Side-chain replacements in a nanobody modelled against a Nocardioides dehydratase

An aspartate on a helix near the N terminus placed a negative charge beside a largely hydrophobic stretch of beta strand in the target, a dehydratase from an unclassified Nocardioides. A nanobody was modelled against this site and altered step by step. All structures were computed, and the consequences of each change were judged from a prediction model's rating of the interface, not from experiment.

Target sequence: MIAADLAPGAVLSLECPTITRTALALYAGASGDHNPVHIDIDACRAVGIDDVFAHGMLSMAYLGRLLTDSFPQQSVRSFEVRFTAITPVNASPTCHATVTDVEDGHAHLDLSVQLPDGTETLRGRAVVSLP

Starting nanobody, numbered sequentially along its chain: DVQLQESGGGLVQAGGSLRLSCAASGSTFSEGRSGWWRQAPGKEREFVARIRNDNIKLLADSVKGRFTISIDSAENTLALQMNRLKPEDTAVYYCFAEEGTEYWGQGTQVTVSS

The predicted pose of the binder on its target:
């Protein structure tokens, strides 16, 4: 390539598939996180929660996918996230990685996951090495 | 074997819109990375946008919020919807696709008048 496509201000995004009840059930099996609040609406209501909601790690997994589909896996030097809101069942989140700086062959990324109404459910940072 | 052809360029007034298309023969856009670069006279090529698997997108700071990139798998075309165009967007726009090797189109001129 004549010029790098990653420059400060550039935004990577991944539109996540709708997080259906089926998706949560499959993820619970695959992840081993069988907490009933992600699967069983009756269990949720017994403790005052209106409906099931996504595992926080599922949203982190989508951010991870954005990075590994955009960069070689071994190029991801650091990846840290903080959960900031619940992801309801049937949400269609969008992952974002914004390039904040490119220095010494590394891109620094601010990460977020947002719901269609603008609610931020995850915030984070990553550093990726560039070829 | 892969050949790319851009279309949809032209002259538009500032604030207007254009939609560029890139048709491919000999490959599909669905598996690799594809996108758009642009070159204004006397300047180096500038990255505009790329897409992979129709849902992983990268947009340059200069165009985010104004341009949208998409793949039409049924038509095997790559599209760049350009809204709220500015004179600074004036350039030759090149389609690219990556399938082991980089392939480039011949370019289509976009001219934004004030």
């Amino acid at each position: 390539m004549i010029a790098a496509d990653l420059a400060p201000g550039a935004v990577l995004s991944l539109e996540c598939p709708t997080i259906t009840r089926t998706a949560l059930a499959l993820y619970a099996g695959a992840s081993g996180d069988h907490n009933p609040v992600h699967i069983d609406i009756d269990a949720c209501r017994a403790v005052g929660i209106d409906d099931v909601f996504a595992h926080g790690m599922l949203s982190m997994a989508y951010l991870g996918r954005l990075l590994t589909d955009s960069f070689p896996q071994q190029s991801v030097r650091s990846f840290e996230v903080r959960f900031t809101a619940i992801t309801p069942v049937n949400a269609s989140p969008t992952c974002h990685a914004t390039v904040t700086d490119v220095e010494d062959g590394h891109a620094h990324l601010d990460l977020s996951v947002q719901l269609p109404d603008g609610t931020e459910t995850l915030r984070g940072r990553a550093v990726v090495s560039l070829p | 074997d892969v050949q790319l052809q851009e279309s949809g360029g032209g002259l538009v007034q500032a604030g207007g819109s254009l939609r560029l298309s890139c048709a491919a023969s000999g490959s599909t856009f669905s598996e690799g990375r594809s996108g758009w670069w642009r070159q204004a006279p006397g300047k180096e090529r500038e990255f505009v946008a790329r897409i992979r698997n129709d849902n992983i997108k990268l947009l340059a700071d200069s165009v985010k919020g104004r341009f949208t990139i998409s793949i039409d798998s049924a038509e095997n075309t790559l599209a760049l919807q350009m809204n709220r165009l500015k004179p600074e967007d004036t350039a030759v726009y090149y389609c690219f696709a990556e399938e082991g090797t980089e392939y480039w189109g011949q370019g289509t001129q976009v001219t934004v008048s004030s």

The starting design relied mainly on CDR2, the second complementarity-determining region. Its Asn55, Lys57 and Leu59 formed backbone hydrogen bonds with target Glu15, Ser13 and Val11, much as neighbouring strands pair in a sheet. Between them, Ile56 and Leu58 rested against the target. Binder Arg50 formed a salt bridge with that helical aspartate, Asp5, and Lys57 formed another with target Glu15.

The first variant combined Thr28Asp in CDR1 with Arg52Asn in CDR2 and was predicted to bind much more tightly. Position 28 had no steady contact before or after. Arg52 had hydrogen bonded to the backbone of target Asp69, which the shorter asparagine only grazed. Binder Ile56 gained contact with target Leu66, while binder Asn55 lost its hold on the strand and Asp54 came near target Asp69. Removing the long arginine may have let the loop settle differently, although neither replacement was tested alone. Both entered the working design.

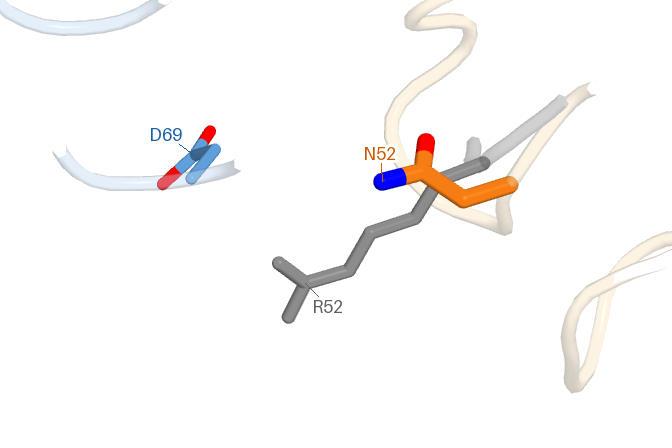
Arg52Asn beside target Asp69, with the old side chain in gray, the new one in orange and the target in blue. Only one of the repeated predictions is pictured each time, with dashes for its possible hydrogen bonds; the description keeps to bonds found in a majority of the models.

Asn52Pro brought a large predicted loss and was dropped. Proline lay against target Ile2, binder Asn53 gained a hydrogen bond to the backbone of target Asp69, and binder Asp54 no longer sat near that like charge. These apparently helpful changes did not explain the result. Proline's rigid backbone may have suited the loop poorly.

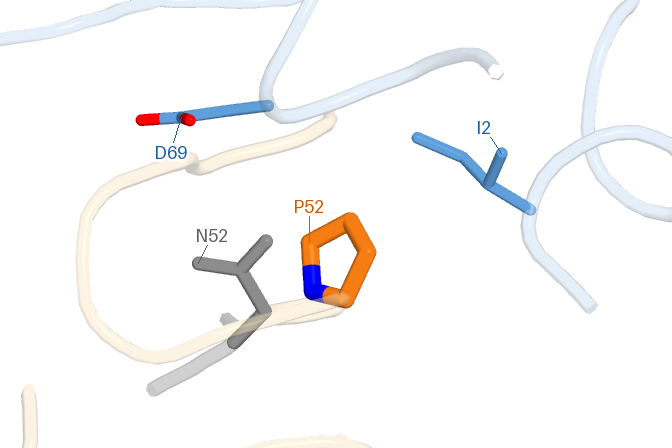
Asn52Pro with target Ile2 and Asp69.

With Arg50Thr and Lys57Val, both in CDR2, the modelled interface deteriorated sharply, and the nanobody could not be placed reliably. The original side chains had formed salt bridges with target Asp5 and Glu15. Short, neutral residues could supply neither, a plausible reason for the loss, and the working design kept both charges.

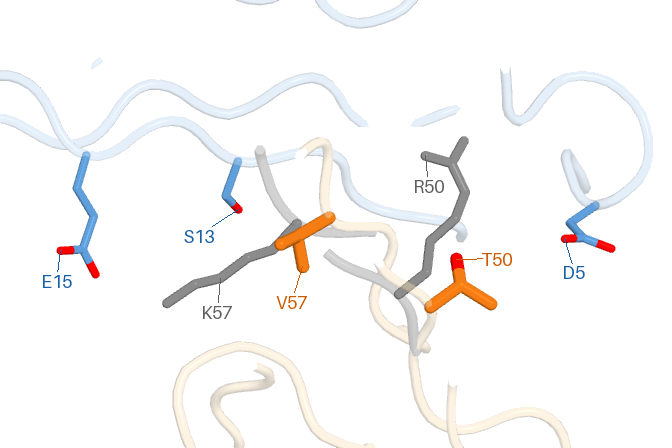
Arg50Thr and Lys57Val with target Asp5, Ser13 and Glu15.

Arg33Lys in CDR1, together with Asp54Glu in CDR2, left predicted binding essentially unchanged and was not adopted. Lysine gave up the arginine's glancing contacts with target Met1, Ile2 and Asp5. Glutamate reached far enough to touch target Asp69, whose backbone also gained a hydrogen bond from binder Asn52, but the two negative charges stayed close. Both replacements preserved charge, which may be why so little changed.

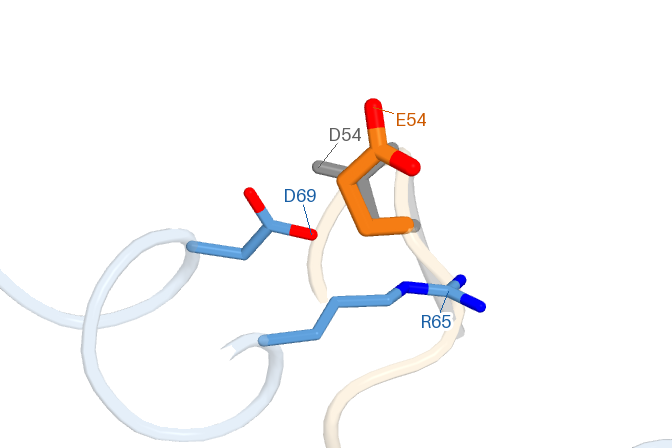
Asp54Glu near target Arg65 and Asp69.

Asp54Pro was predicted to weaken binding, so the aspartate stayed. Proline removed the like charge beside target Asp69 but made no lasting contact of its own. Relieving repulsion was apparently not enough, at least with a residue that also restricted the backbone.

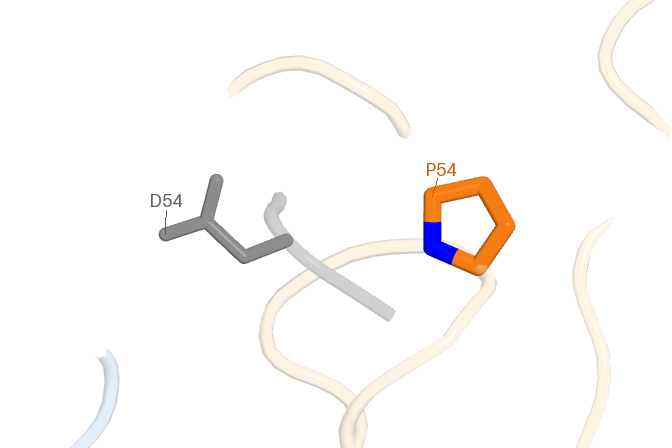
Asp54Pro, with the earlier binder laid onto the new pose and no target residue near enough to draw.

The variant carrying Ile56Tyr in CDR2 and Glu102His in CDR3 was far inferior by the score and was set aside. Ile56 had nestled among target Leu14, Leu66 and Asp69, whereas Glu102 had only brushed target Met1. No dependable pose emerged. Tyrosine may have been too bulky for the space between strand and helix, though the histidine could have contributed.

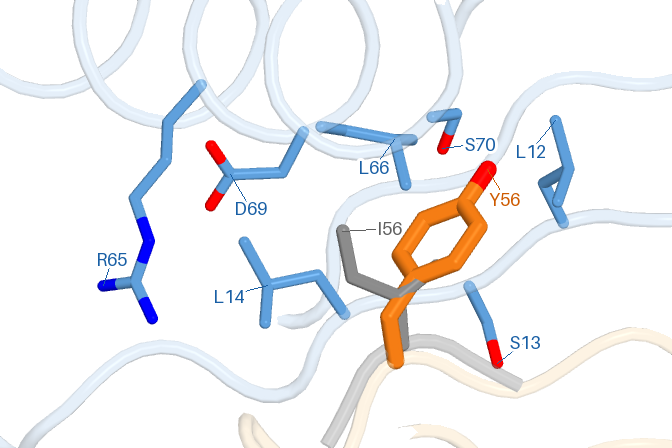
Ile56Tyr superimposed on the earlier pose, among target residues including Leu14, Leu66 and Asp69.

Pairing Arg50Asn with Lys57Leu produced a large predicted loss and left the binding position uncertain. Asparagine was polar and leucine fairly long, yet neither offered a positive charge to target Asp5 or Glu15. The pair was rejected, and because both positions again changed together, their contributions could not be separated.

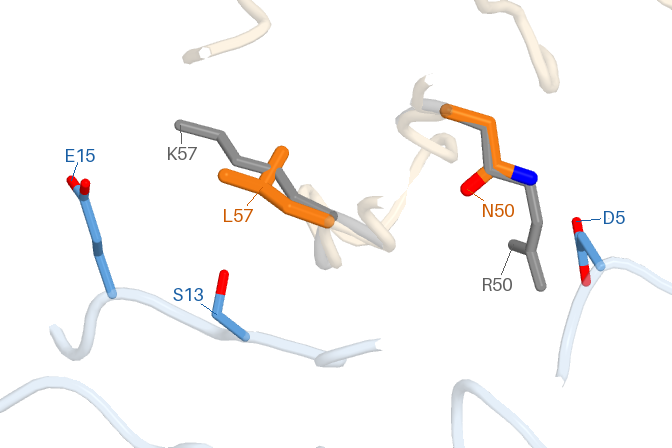
Arg50Asn and Lys57Leu laid onto the earlier pose, with target Asp5, Ser13 and Glu15.

A nanobody with Ile56Met and Lys57His was predicted to bind far more weakly and was not kept. A flexible chain replaced the branched one beside target Leu14 and Leu66, and a mostly neutral ring replaced the lysine that had reached target Glu15. Either could have loosened the fit, but the model gave no trustworthy arrangement from which to read new contacts.

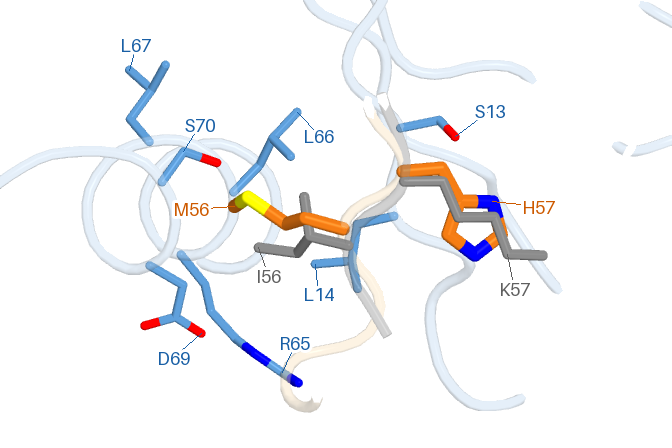
Ile56Met and Lys57His on the earlier pose, near target Ser13, Leu14, Leu66 and Asp69.

With Asp54Tyr and Ile56Val, the modelled interface improved. Tyrosine lay against target Asp69, offering a broad, neutral surface where a like charge had been. Valine, branched like isoleucine but one carbon smaller, retained the contacts with target Leu14, Leu66 and Asp69. Binder Asn52 also gained a hydrogen bond to the backbone of that aspartate. Exchanging repulsion for packing was a reasonable explanation, but the credit belonged to the pair, and both joined the working design.

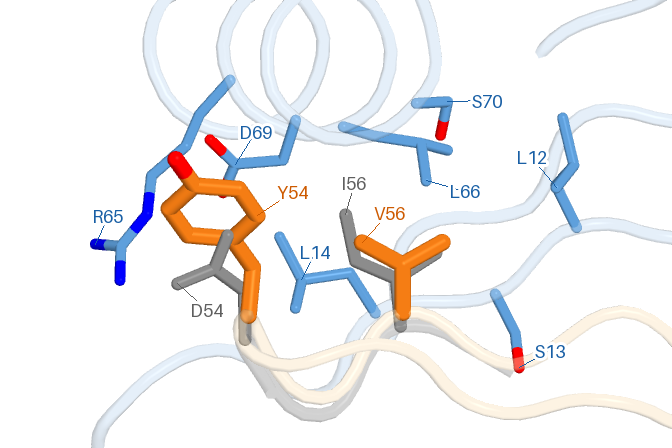
Asp54Tyr and Ile56Val with target residues including Leu14, Arg65, Leu66 and Asp69.

Tyr54Trp with Leu58Ile was predicted to weaken binding greatly, and neither was retained. Tyr54 had touched target Asp69, while Leu58 had fitted between target Asp5 and Leu6 on one side and Ala10, Val11 and Leu12 on the other. The variant found no convincing pose. Branching nearer the backbone may have spoiled the fit at 58, or the larger ring may have crowded position 54.

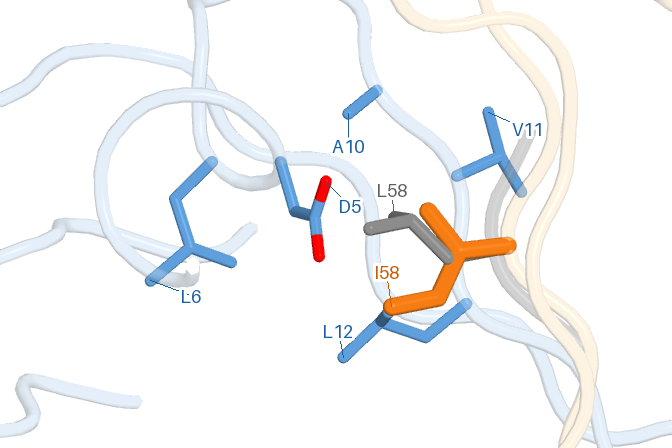
Leu58Ile among target Asp5, Leu6, Ala10, Val11 and Leu12.

The CDR2 combination of Asn55Met and Leu58Tyr proved much inferior by the score and was discarded. Asn55 had only skimmed target Ser13 and Leu14, so suspicion fell more naturally on the large, hydroxyl-bearing ring introduced into the leucine's mostly hydrophobic niche. That remained an inference, since the complex could not be modelled with confidence.

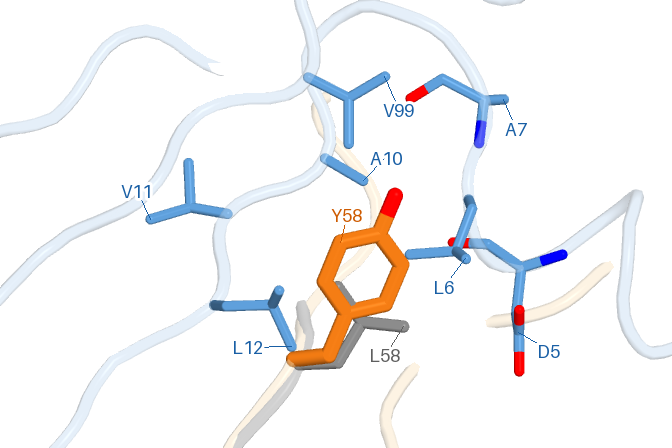
Leu58Tyr overlaid on the earlier pose, with target residues including Leu6, Ala10, Leu12 and Val99.

Arg50Tyr and Leu59Asn together gave a steep predicted loss, leaving the working design as it was. Tyrosine touched target Ile2 but gave up the salt bridge to target Asp5. Asparagine preserved the bond to target Val11, which required only backbone atoms. The contacts therefore pointed to the missing salt bridge, without excluding a cost from losing the leucine side chain.

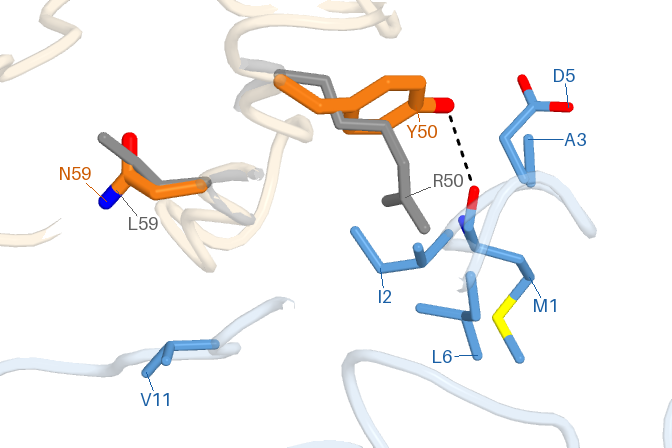
Arg50Tyr and Leu59Asn with target residues including Ile2, Asp5 and Val11.

On its own, Lys57Asn made the modelled interface deteriorate severely, and lysine was retained. In the working design at this stage, Lys57 bonded to target Ser13 through its backbone and no longer showed the salt bridge to target Glu15. Asparagine could in principle have made the same bond, yet no reliable pose appeared. The contacts left this unexplained, although asparagine's low preference for beta strands may have mattered.

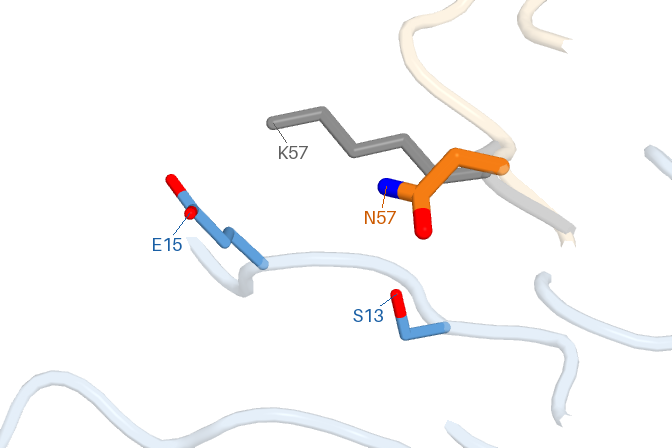
Lys57Asn placed on the earlier pose beside target Ser13 and Glu15.

Arg33Asp in CDR1 was predicted to strengthen binding and became part of the working design. Arginine had grazed target Ile2, and aspartate only grazed target Met1 and Ile2. The clearer changes lay nearby: binder Arg50 now leaned on both those residues and Asn52 on Ile2, while binder Leu58 lost contact with target Val11. The benefit seemed indirect, perhaps because a negative neighbour positioned Arg50 better than arginine or lysine could.

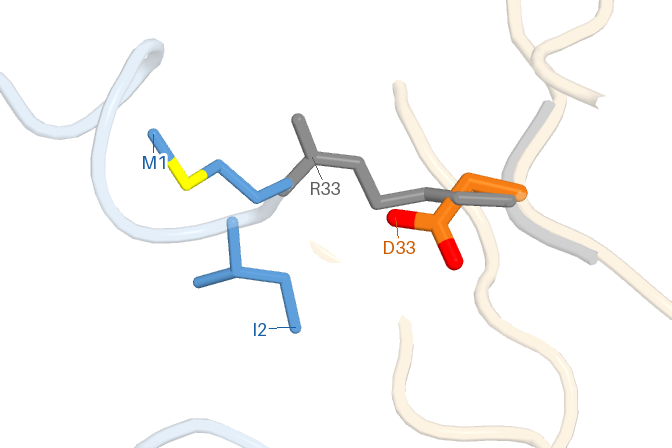
Arg33Asp near target Met1 and Ile2.

The variant with Val56Pro and Leu59Arg was predicted to bind much more weakly and was not carried forward. Val56 had by then been touching target Ile2, Leu66 and Asp69, and Leu59 had paired with the backbone of target Val11. Proline may have distorted the pairing strand, or arginine's charge may have been poorly accommodated, but the pose was too uncertain to tell.

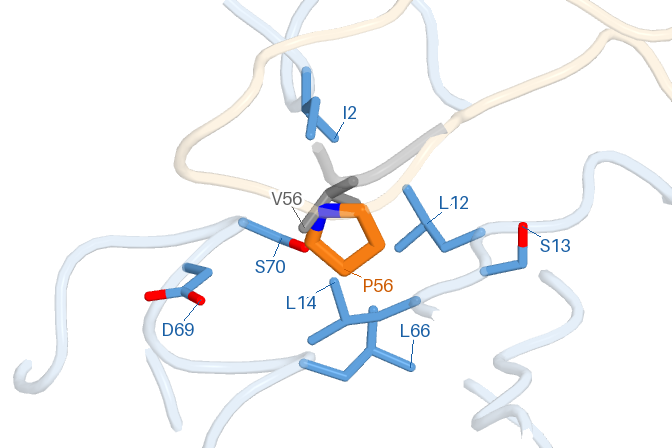
Val56Pro laid onto the earlier pose, with target residues including Ile2, Leu14, Leu66 and Asp69.

The best design overall carried Thr28Asp, Arg33Asp, Arg52Asn, Asp54Tyr and Ile56Val. Its interface was modelled confidently, and it was far superior to the start by the score.

Final sequence: DVQLQESGGGLVQAGGSLRLSCAASGSDFSEGDSGWWRQAPGKEREFVARINNYNVKLLADSVKGRFTISIDSAENTLALQMNRLKPEDTAVYYCFAEEGTEYWGQGTQVTVSS

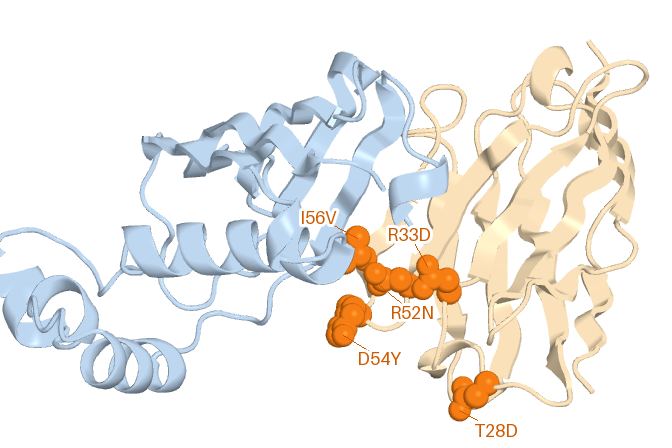
The whole final complex, with the target in pale blue, the binder in pale orange and side chains that differ from the start as orange spheres.

For this target, the predictions favored a CDR2 strand whose Lys57 and Leu59 paired with the backbone of target Ser13 and Val11. Around it, they favored arginine at 50 facing target Asp5, leucine at 58 against target Leu6, Ala10 and Leu12, and a compact, branched hydrophobic residue at 56 beside target Leu66. Near target Asp69, the preferred combination was asparagine at 52 and a neutral tyrosine at 54, while aspartate at 33 appeared to help from the edge. Binder Phe47, Asp61, Lys64 and Glu98 added contacts that were never varied. The changes to avoid were proline at 52 or 54 and asparagine at 57 and, on the less certain evidence of paired replacements, loss of the charge at 50, other substitutes for Lys57, Leu58 or Leu59, and a long, aromatic or proline residue at 56.